A minibinder on a RidA family protein, question by question

What should a binder do with a phenylalanine that sits on a loop, right where the binder has to land? That residue is the most distinctive feature of this site. It is a flat, greasy ring in a neighbourhood otherwise rich in arginine. The target is a RidA family protein from Burkholderiales, and the binder is a small helical protein of 92 residues. All structures and outcomes here are computed, not measured in a laboratory, and any of them could be mistaken.

The target's sequence: MPEFLNPPALGPSFSPYSHIARTGRGELLFIAGQVATDDQGECVGADDFDAQCHQVFANIHTALQAAGAHWRHVAQFTSYLVDREDIARFHAWRVREFPRLFPDGAYPTNTLLIIGGLVRPQFRLEVQANAVI

The starting binder's sequence: HHNMTPAERAEERRILRIQLRFLLLFLAYLKAEYPHAKRELANTIATGGANAAAGLTGEEQQQADKDEVDRYKRQIAIISADIREVRAKLAQ

A model of the two together, with the target as the first chain:
Amino acid sequence: MPEFLNPPALGPSFSPYSHIARTGRGELLFIAGQVATDDQGECVGADDFDAQCHQVFANIHTALQAAGAHWRHVAQFTSYLVDREDIARFHAWRVREFPRLFPDGAYPTNTLLIIGGLVRPQFRLEVQANAVI
Amino acid sequence: HHNMTPAERAEERRILRIQLRFLLLFLAYLKAEYPHAKRELANTIATGGANAAAGLTGEEQQQADKDEVDRYKRQIAIISADIREVRAKLAQ
């Protein structure tokens, strides 16, 4: 499981993320970027950003479980948004949900980017995860 | 569908206090950035957009700066409302 380090020189994290993830020996798990599709491939929450967040993280959870992993094994998220308006919505969603996903306060690292688009125009975010079992 | 046990209530309050801490930190960040966005708009107006990003006209840069100022206003309002809601839940 990753150890998370937050040196004071990098300042406080005002979102639930850590500055550094350090691992020892383990197997690396690379989870492809997840978008808000259900098990039939249909977009969930086309007009509802929070619904898309729930579906994206449900899909990451499904991938973790299939690989015999848990949230605590996640070292890094990379998060892609298509609209700057959604920055505060995604921050608020993570503030509400990440304390439940990471109850020991061990938040993975994160990179947040605003990009030109995703594979379908209805998708508002994509999240890639890396874990160490 | 069910009443919370004392342990579930204690966990919910612990989560609310964590949420409040992050919301307050994010609000402080937004309030620190908002004047910067206002100064950028003022600079664009004062220079007629001479600082426009590559591929933008001065008018397009001015509109982009206005949109950024308005986005900070909306984000501050959203986070402030979330803080009030969390505080109300903690006061119960």

The loop phenylalanine is the target's Phe14, with Ser13, Ser15 and Pro16 beside it and Tyr107 close by. The rest of the site is mostly helix, running from Arg84 through Ala88, His91, Ala92 and Val95 to Arg96, then on to Pro99 and Arg100. How does the starting binder meet it? Its first helix brings Phe22, Leu25, Phe26 and Tyr29 to Phe14, while Ile15 and Ile18 lie against Pro99, and Gln19 and Leu23 against Val95. Its second helix faces the charged end: Glu68 pairs with Arg84, and Arg74 pairs with Glu85. This design is the first baseline. Each round changes one or more binder residues, and a variant replaces the baseline only if it is predicted to be better.

How much ring does the middle of the first helix need? Take the swap Phe22Leu. It is predicted to be harmless, neither better nor worse than the baseline, which stays. Phe22 touches Phe14, Ser15, Pro16, Val95 and Tyr107 on the target; Leu22 keeps only Val95, and the neighbouring Leu25 loses Phe14. That is a lot of lost contact for no predicted cost. Perhaps it helps that leucine, though smaller, is still nonpolar.

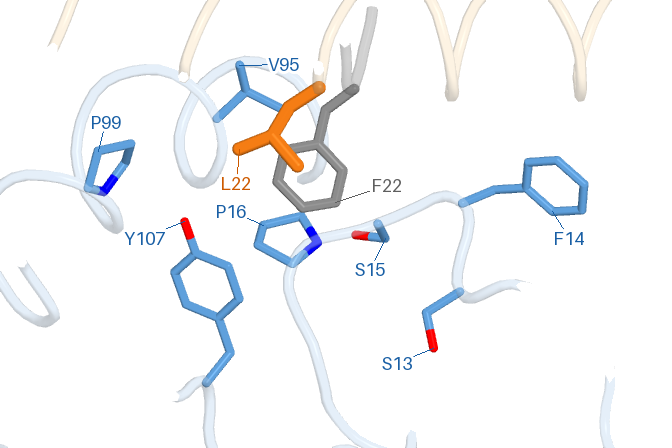
The binder's Phe22Leu swap beside the target's Ser13, Phe14, Ser15, Pro16, Val95, Pro99 and Tyr107, with the old side chain gray, the new one orange and the target's residues blue. The close-ups each come from a single predicted structure, whose polar contacts are dashed; the text counts only contacts that most of the models share.

What if three modest swaps come together, Leu23Val on the first helix with Glu68Asp and Gln75Met on the second? The calculation is indifferent, and the baseline stays. Val23 rests on His91 instead of Val95, Met75 still covers Ala88, and Gln19 loses its contact with Arg96. Asp68 no longer holds Arg84 steadily, possibly because aspartate is one carbon shorter than glutamate. With three changes at once, small gains and losses could be cancelling out.

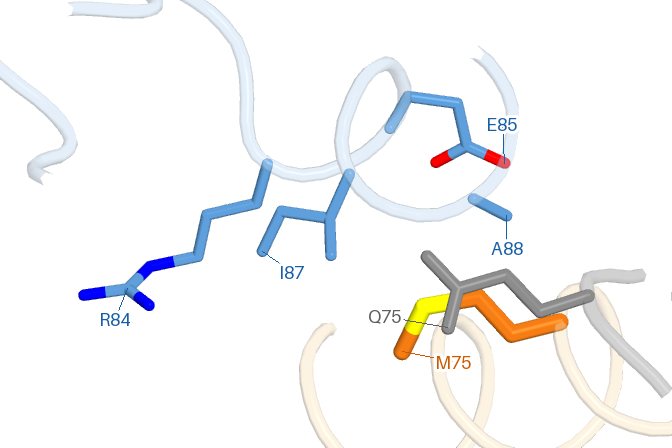
The binder's Gln75Met swap near the target's Arg84, Glu85, Ile87 and Ala88.

Now consider the start of the first helix and the far part of the second: Arg14Gln, Ile15Leu and Asp82Ser, all in one round. The trio is expected to be a weaker binder, so the baseline is kept. Arg14 had hydrogen-bonded to the backbone of the target's Pro103, and Gln14 does not. Leu15 still covers Pro99 and Arg100, Ser82 stays only at the edge of Ala92, and Ile78 and Ile79 even pick up Ala88. These contacts don't say which swap does the harm.

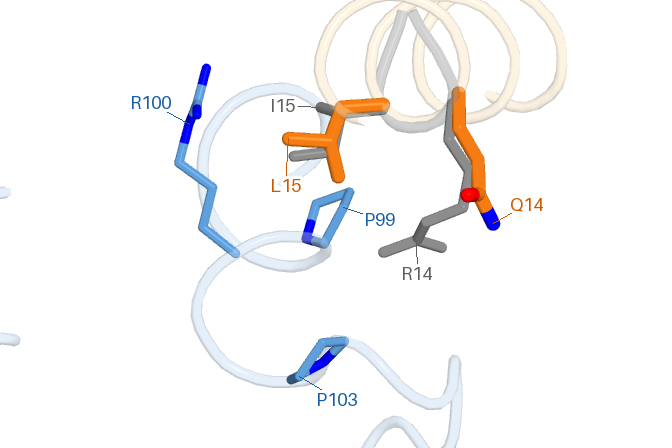
The binder's Ile15Leu and Arg14Gln swaps near the target's Pro99, Arg100 and Pro103.

Is the lost hydrogen bond from position 14 to blame? Arg14Ile, made alone, puts that to the test. It is predicted to be harmless, level with the baseline, which remains in place. Ile14 has no steady contact with the target, so the bond to Pro103 is gone here too. Meanwhile, the binder's Gln75 gains a hydrogen bond to the backbone of Arg84, which may compensate. At the least, losing the arginine's bond need not be costly.

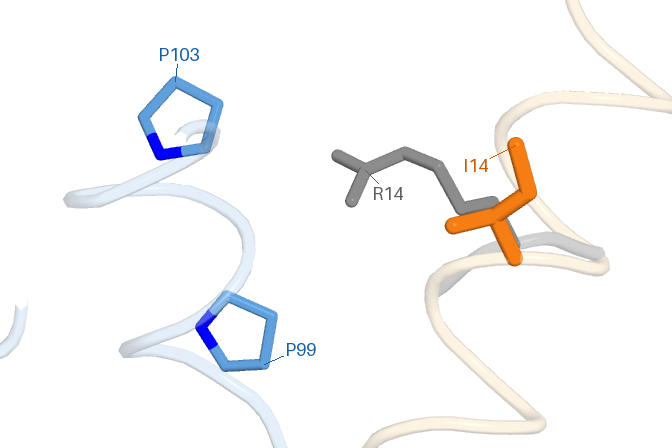
The binder's Arg14Ile swap near the target's Pro99 and Pro103.

Can bulkier aromatic groups improve the polar positions? One round tries Glu12Tyr and Gln19Trp on the first helix with Arg71His on the second. The combination is strongly disfavored by the calculation, and the baseline stands. In that baseline, Glu12 pairs with Arg100, Gln19 lies on Val95 and Arg96 and bonds to the backbone of Arg96, and Arg71 lies over Arg84 and Glu85. The variant's placement on the target is too uncertain for its new contacts to be read. Tryptophan's size at position 19 is one suspect, but the three swaps can't be separated.

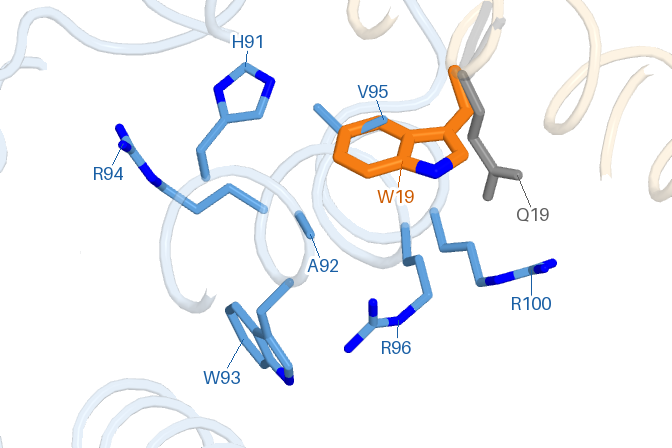
The binder's Gln19Trp swap, with the variant laid onto the earlier design's pose, near the target's His91, Ala92, Trp93, Arg94, Val95, Arg96 and Arg100.

Back at position 22, what if the ring gives way to a polar side chain, as in Phe22Gln? This is a poorer predicted binder, and the baseline does not change. Gln22 keeps Val95 and gains a hydrogen bond to Tyr107, but gives up Phe14, Ser15 and Pro16. Leucine gave up those same contacts without a predicted penalty, so lost contact alone is not a full answer. The likelier difference is polarity: glutamine must bury a polar group in a greasy place, and one new bond may not repay that.

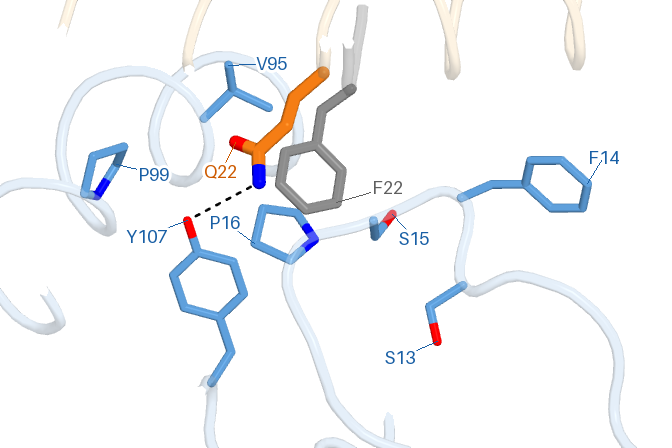
The binder's Phe22Gln swap near the target's Ser13, Phe14, Ser15, Pro16, Val95, Pro99 and Tyr107.

And if a greasy residue at the rim of the second helix is merely reshaped, as in Ile79Leu? The swap makes no real difference to the prediction, and the baseline carries on. Ile79 only grazes His91, and Leu79 only grazes Ala88. The two side chains have the same size and the same character, so a flat result is unsurprising.

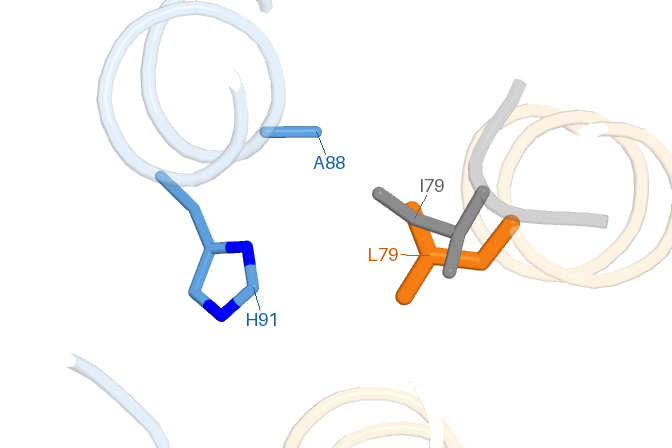
The binder's Ile79Leu swap near the target's Ala88 and His91.

What about Arg71, on the second helix, which sits close to the target's Arg84, like charge beside like? Arg71Glu reverses the binder's charge. It is nevertheless disfavored by the calculation, and the baseline holds. Glu71 still lies on Arg84 and hydrogen-bonds to the backbone of Glu85, but it no longer packs against Glu85's side of the site as arginine did. One possible reason is that a negative charge now sits near the target's own negative Glu85.

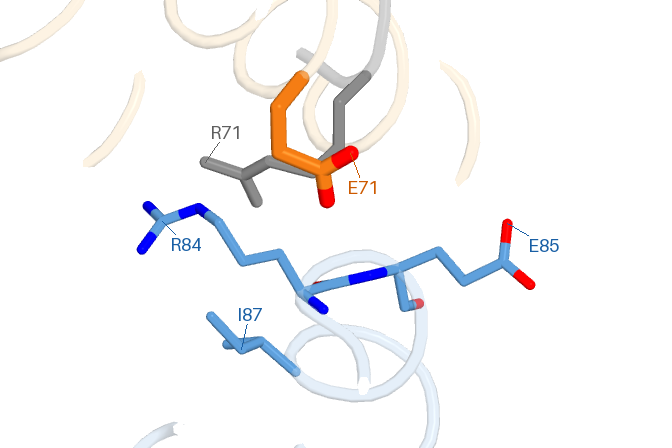
The binder's Arg71Glu swap near the target's Arg84, Glu85 and Ile87.

Does a swap matter if it lies away from the target altogether? Ile45Asn, toward the far end of the first helix, is predicted to be harmless, and the baseline is unchanged. Neither side chain has a steady contact with the target. The interface therefore offers no reason for a change, and none is predicted.

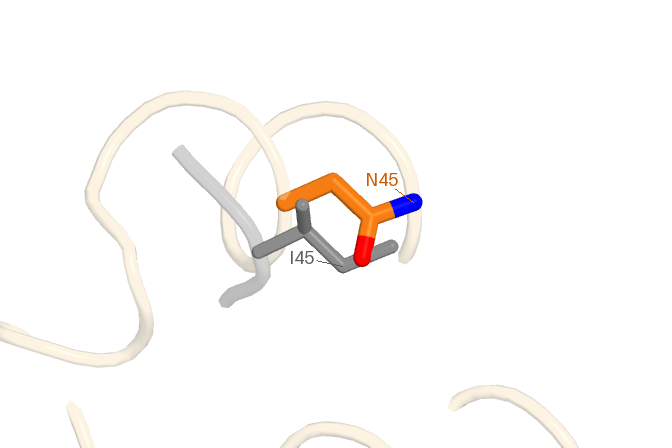
The binder's Ile45Asn swap, with no target residue close enough to be drawn.

How well does the site tolerate acids on the first helix? This round joins Gln19Glu and Phe26Asp there with Ile79Val on the second helix. The result is expected to be a much weaker binder, and the baseline stays. Phe26 had covered Phe14, Ala88 and His91, but the variant has no trustworthy placement, so its contacts can't be compared. A charged aspartate in place of a greasy ring is a plausible culprit, though Gln19Glu changes too and the blame can't be divided.

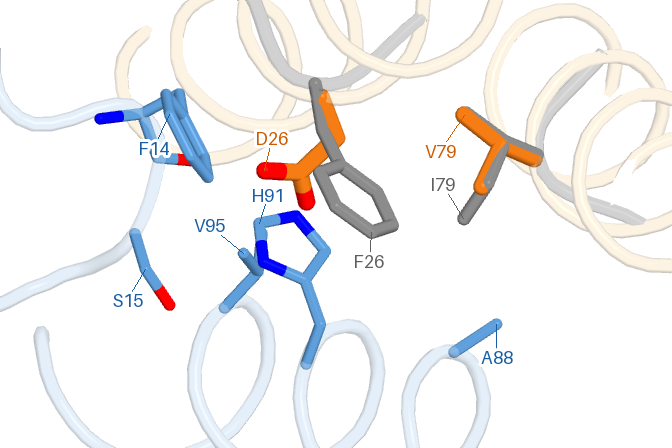
The binder's Phe26Asp and Ile79Val swaps, with the variant laid onto the earlier design's pose, near the target's Phe14, Ser15, Ala88, His91 and Val95.

If neither charge settles position 71, what does a neutral ring do there? Arg71Phe is favored by the calculation, and the variant becomes the new baseline. Phe71 keeps the same two neighbours, Arg84 and Glu85, now without a positive charge next to Arg84. Removing that repulsion may be what helps. Nearby, Gln75 gains hydrogen bonds to the backbone of Glu85 and Ala88, and Ile78 settles on Ala88.

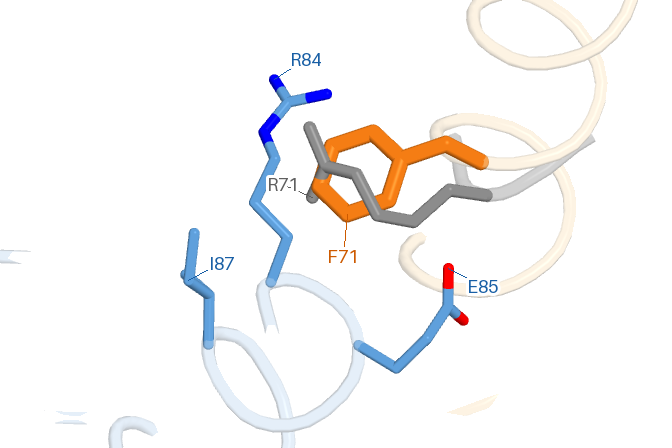
The binder's Arg71Phe swap near the target's Arg84, Glu85 and Ile87.

With Phe71 in place, can its neighbour Glu68 turn greasy as well? Glu68Met is a poorer predicted binder, so the baseline with Phe71 is retained. Glu68 pairs with Arg84, whereas Met68 only skims it. An uncharged side chain can't replace that attraction, which probably matters here. Other contacts slip as well: Gln19 loses its bond to the backbone of Arg96, Asp82 loses its salt bridge with Arg96, and Ile78 leaves Arg89, while Phe71 gains Ile87.

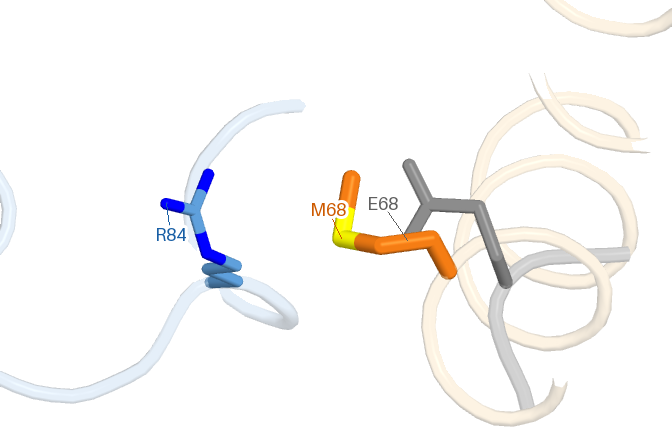
The binder's Glu68Met swap near the target's Arg84.

What if the acids stay acids, but change length? One round pairs Glu68Asp and Asp82Glu with Ile78Asn, all on the second helix. The set is predicted to be neutral, and the baseline remains. Asp68 holds Arg84 and Glu82 holds Arg96, so both salt bridges survive. Asn78 loses Ala88 and Arg89, and Gln19 loses its bond to the backbone of Arg96, while Leu23 gains His91. The contacts are mixed, and a benefit from one swap could be hiding a cost from another.

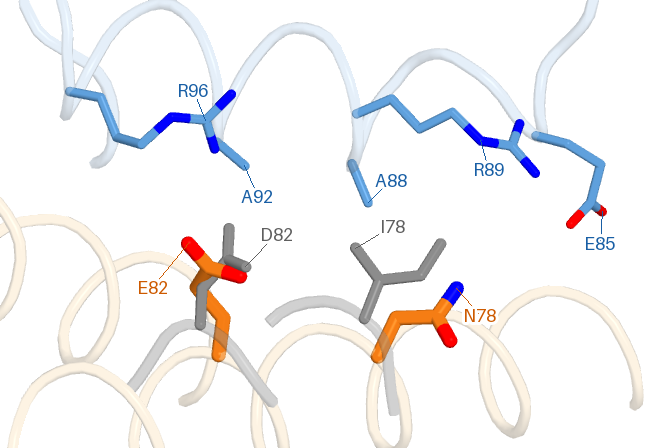
The binder's Asp82Glu and Ile78Asn swaps near the target's Glu85, Ala88, Arg89, Ala92 and Arg96.

What does the longer acid do by itself? Asp82Glu alone is expected to be a stronger binder, and it is carried forward, so the baseline now holds both Phe71 and Glu82. Asp82 already pairs with Arg96. Glu82 keeps that pairing and also lies against Ala92. The extra length of glutamate, which lets it touch more of the helix without giving up its charge, is a reasonable explanation.

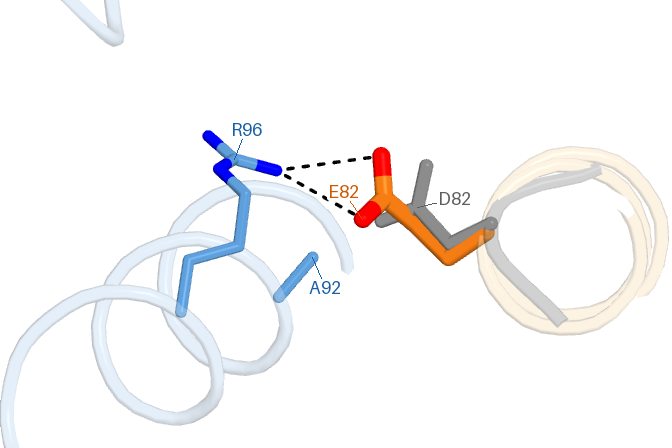
The binder's Asp82Glu swap near the target's Ala92 and Arg96.

Would a ring serve position 19 as it serves position 71? Gln19Phe is strongly disfavored by the calculation, and the baseline stays. Yet Phe19 still covers Val95 and Arg96, and adds Pro99. What disappears is glutamine's hydrogen bond to the backbone of Arg96, which a phenylalanine side chain can't make. That may contribute, but the bond was also lost in the neutral round with Asn78, so the contacts don't fully account for so large a drop.

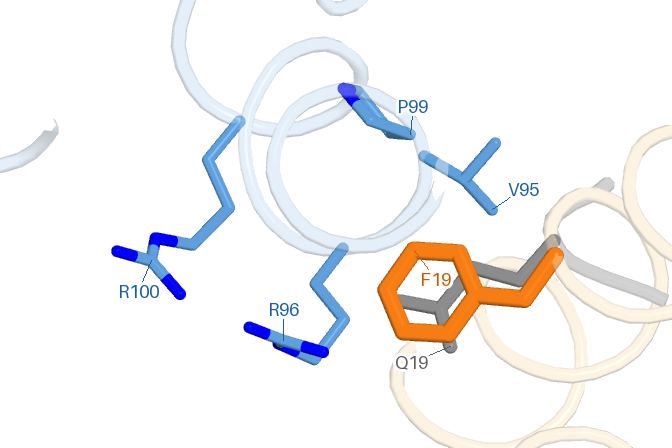
The binder's Gln19Phe swap near the target's Val95, Arg96, Pro99 and Arg100.

Is there room for a ring one position further along? Leu23Phe on the first helix arrives with Glu59Ala and Glu68Asp on the second. The three together make a better predicted binder, and all are carried forward into the baseline. Leu23 touches only Val95, while Phe23 reaches His91, Ala92 and Val95. Asp68 keeps the salt bridge with Arg84, and position 59 has no steady contact before or after. The larger ring is the most visible gain, but no round tests it alone, so the credit stays shared.

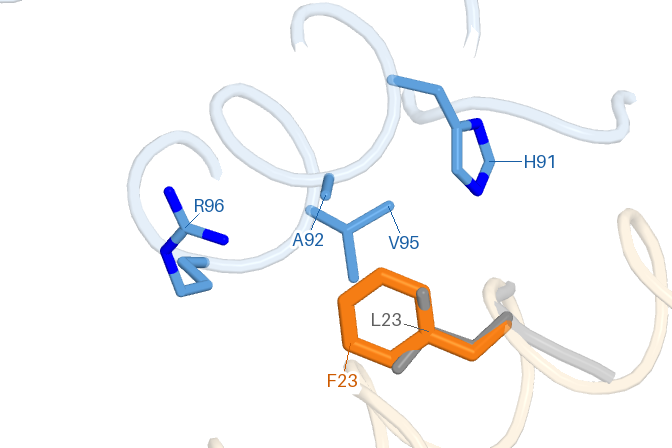
The binder's Leu23Phe swap near the target's His91, Ala92, Val95 and Arg96.

Can this baseline take further gentle changes? Phe26Tyr on the first helix comes with Ala64Lys and Ile78Leu on the second. The prediction barely moves, and the baseline is kept. Tyr26 covers Ala88 and His91 as Phe26 does, Leu78 covers Ala88 and Arg89 as Ile78 does, and position 64 stays clear of the target. Similar shapes keeping the same contacts would fit a neutral result.

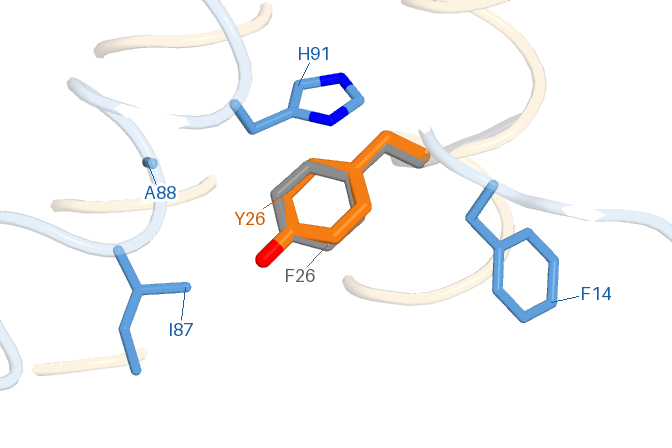
The binder's Phe26Tyr swap near the target's Phe14, Ile87, Ala88 and His91.

So which design is best overall? It is the starting binder with Leu23Phe, Glu59Ala, Glu68Asp, Arg71Phe and Asp82Glu, and it is predicted to be far better than the start.

The best design's sequence: HHNMTPAERAEERRILRIQLRFFLLFLAYLKAEYPHAKRELANTIATGGANAAAGLTGAEQQQADKDDVDFYKRQIAIISAEIREVRAKLAQ

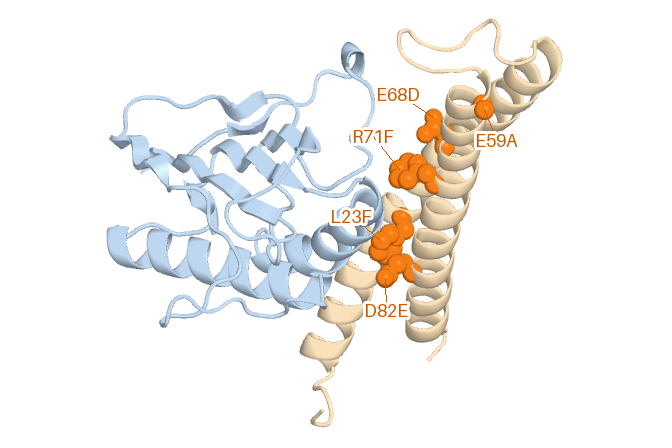
The whole final complex, with the target in pale blue, the binder in pale orange, and the side chains that differ from the start as orange spheres.

What, then, does this target want from a binder? The predictions favor a first helix with a greasy face. Ile15 and Ile18 lie against Pro99, and Phe22, Leu25 and Tyr29 gather around Phe14. Position 22 accepts leucine as well as phenylalanine, but glutamine is disfavored. Position 26 calls for an aromatic ring over Ala88 and His91; aspartate appears only in a combination that fails badly in the calculation. At position 23 a phenylalanine looks promising, though its benefit is not isolated.

Position 19 is the exception on that face. The predictions favor keeping glutamine, since phenylalanine alone is heavily disfavored, and the combinations with tryptophan or glutamate fare just as badly.

The second helix wants its charges matched to the target's. An acid at position 68 suits Arg84, and methionine there is disfavored. Aspartate can do the job, although its salt bridge is not seen in every variant. Glutamate at 82 suits Arg96 and is favored over aspartate when tested alone. Arg74 pairs with Glu85 throughout the final interface and is never varied, so its importance is untested. Between these charges, position 71 favors a neutral ring over either arginine or glutamate, while Gln75 bonds to the target's backbone and positions 78 and 79 add greasy contact around Ala88.

What is best avoided? The predictions advise against polar groups at position 22, against losing the acid at 68, and against treating every position as a place for a ring: phenylalanine is favored at 71 and heavily disfavored at 19. Swaps away from the interface, such as Ile45Asn, give little reason to expect a change in either direction.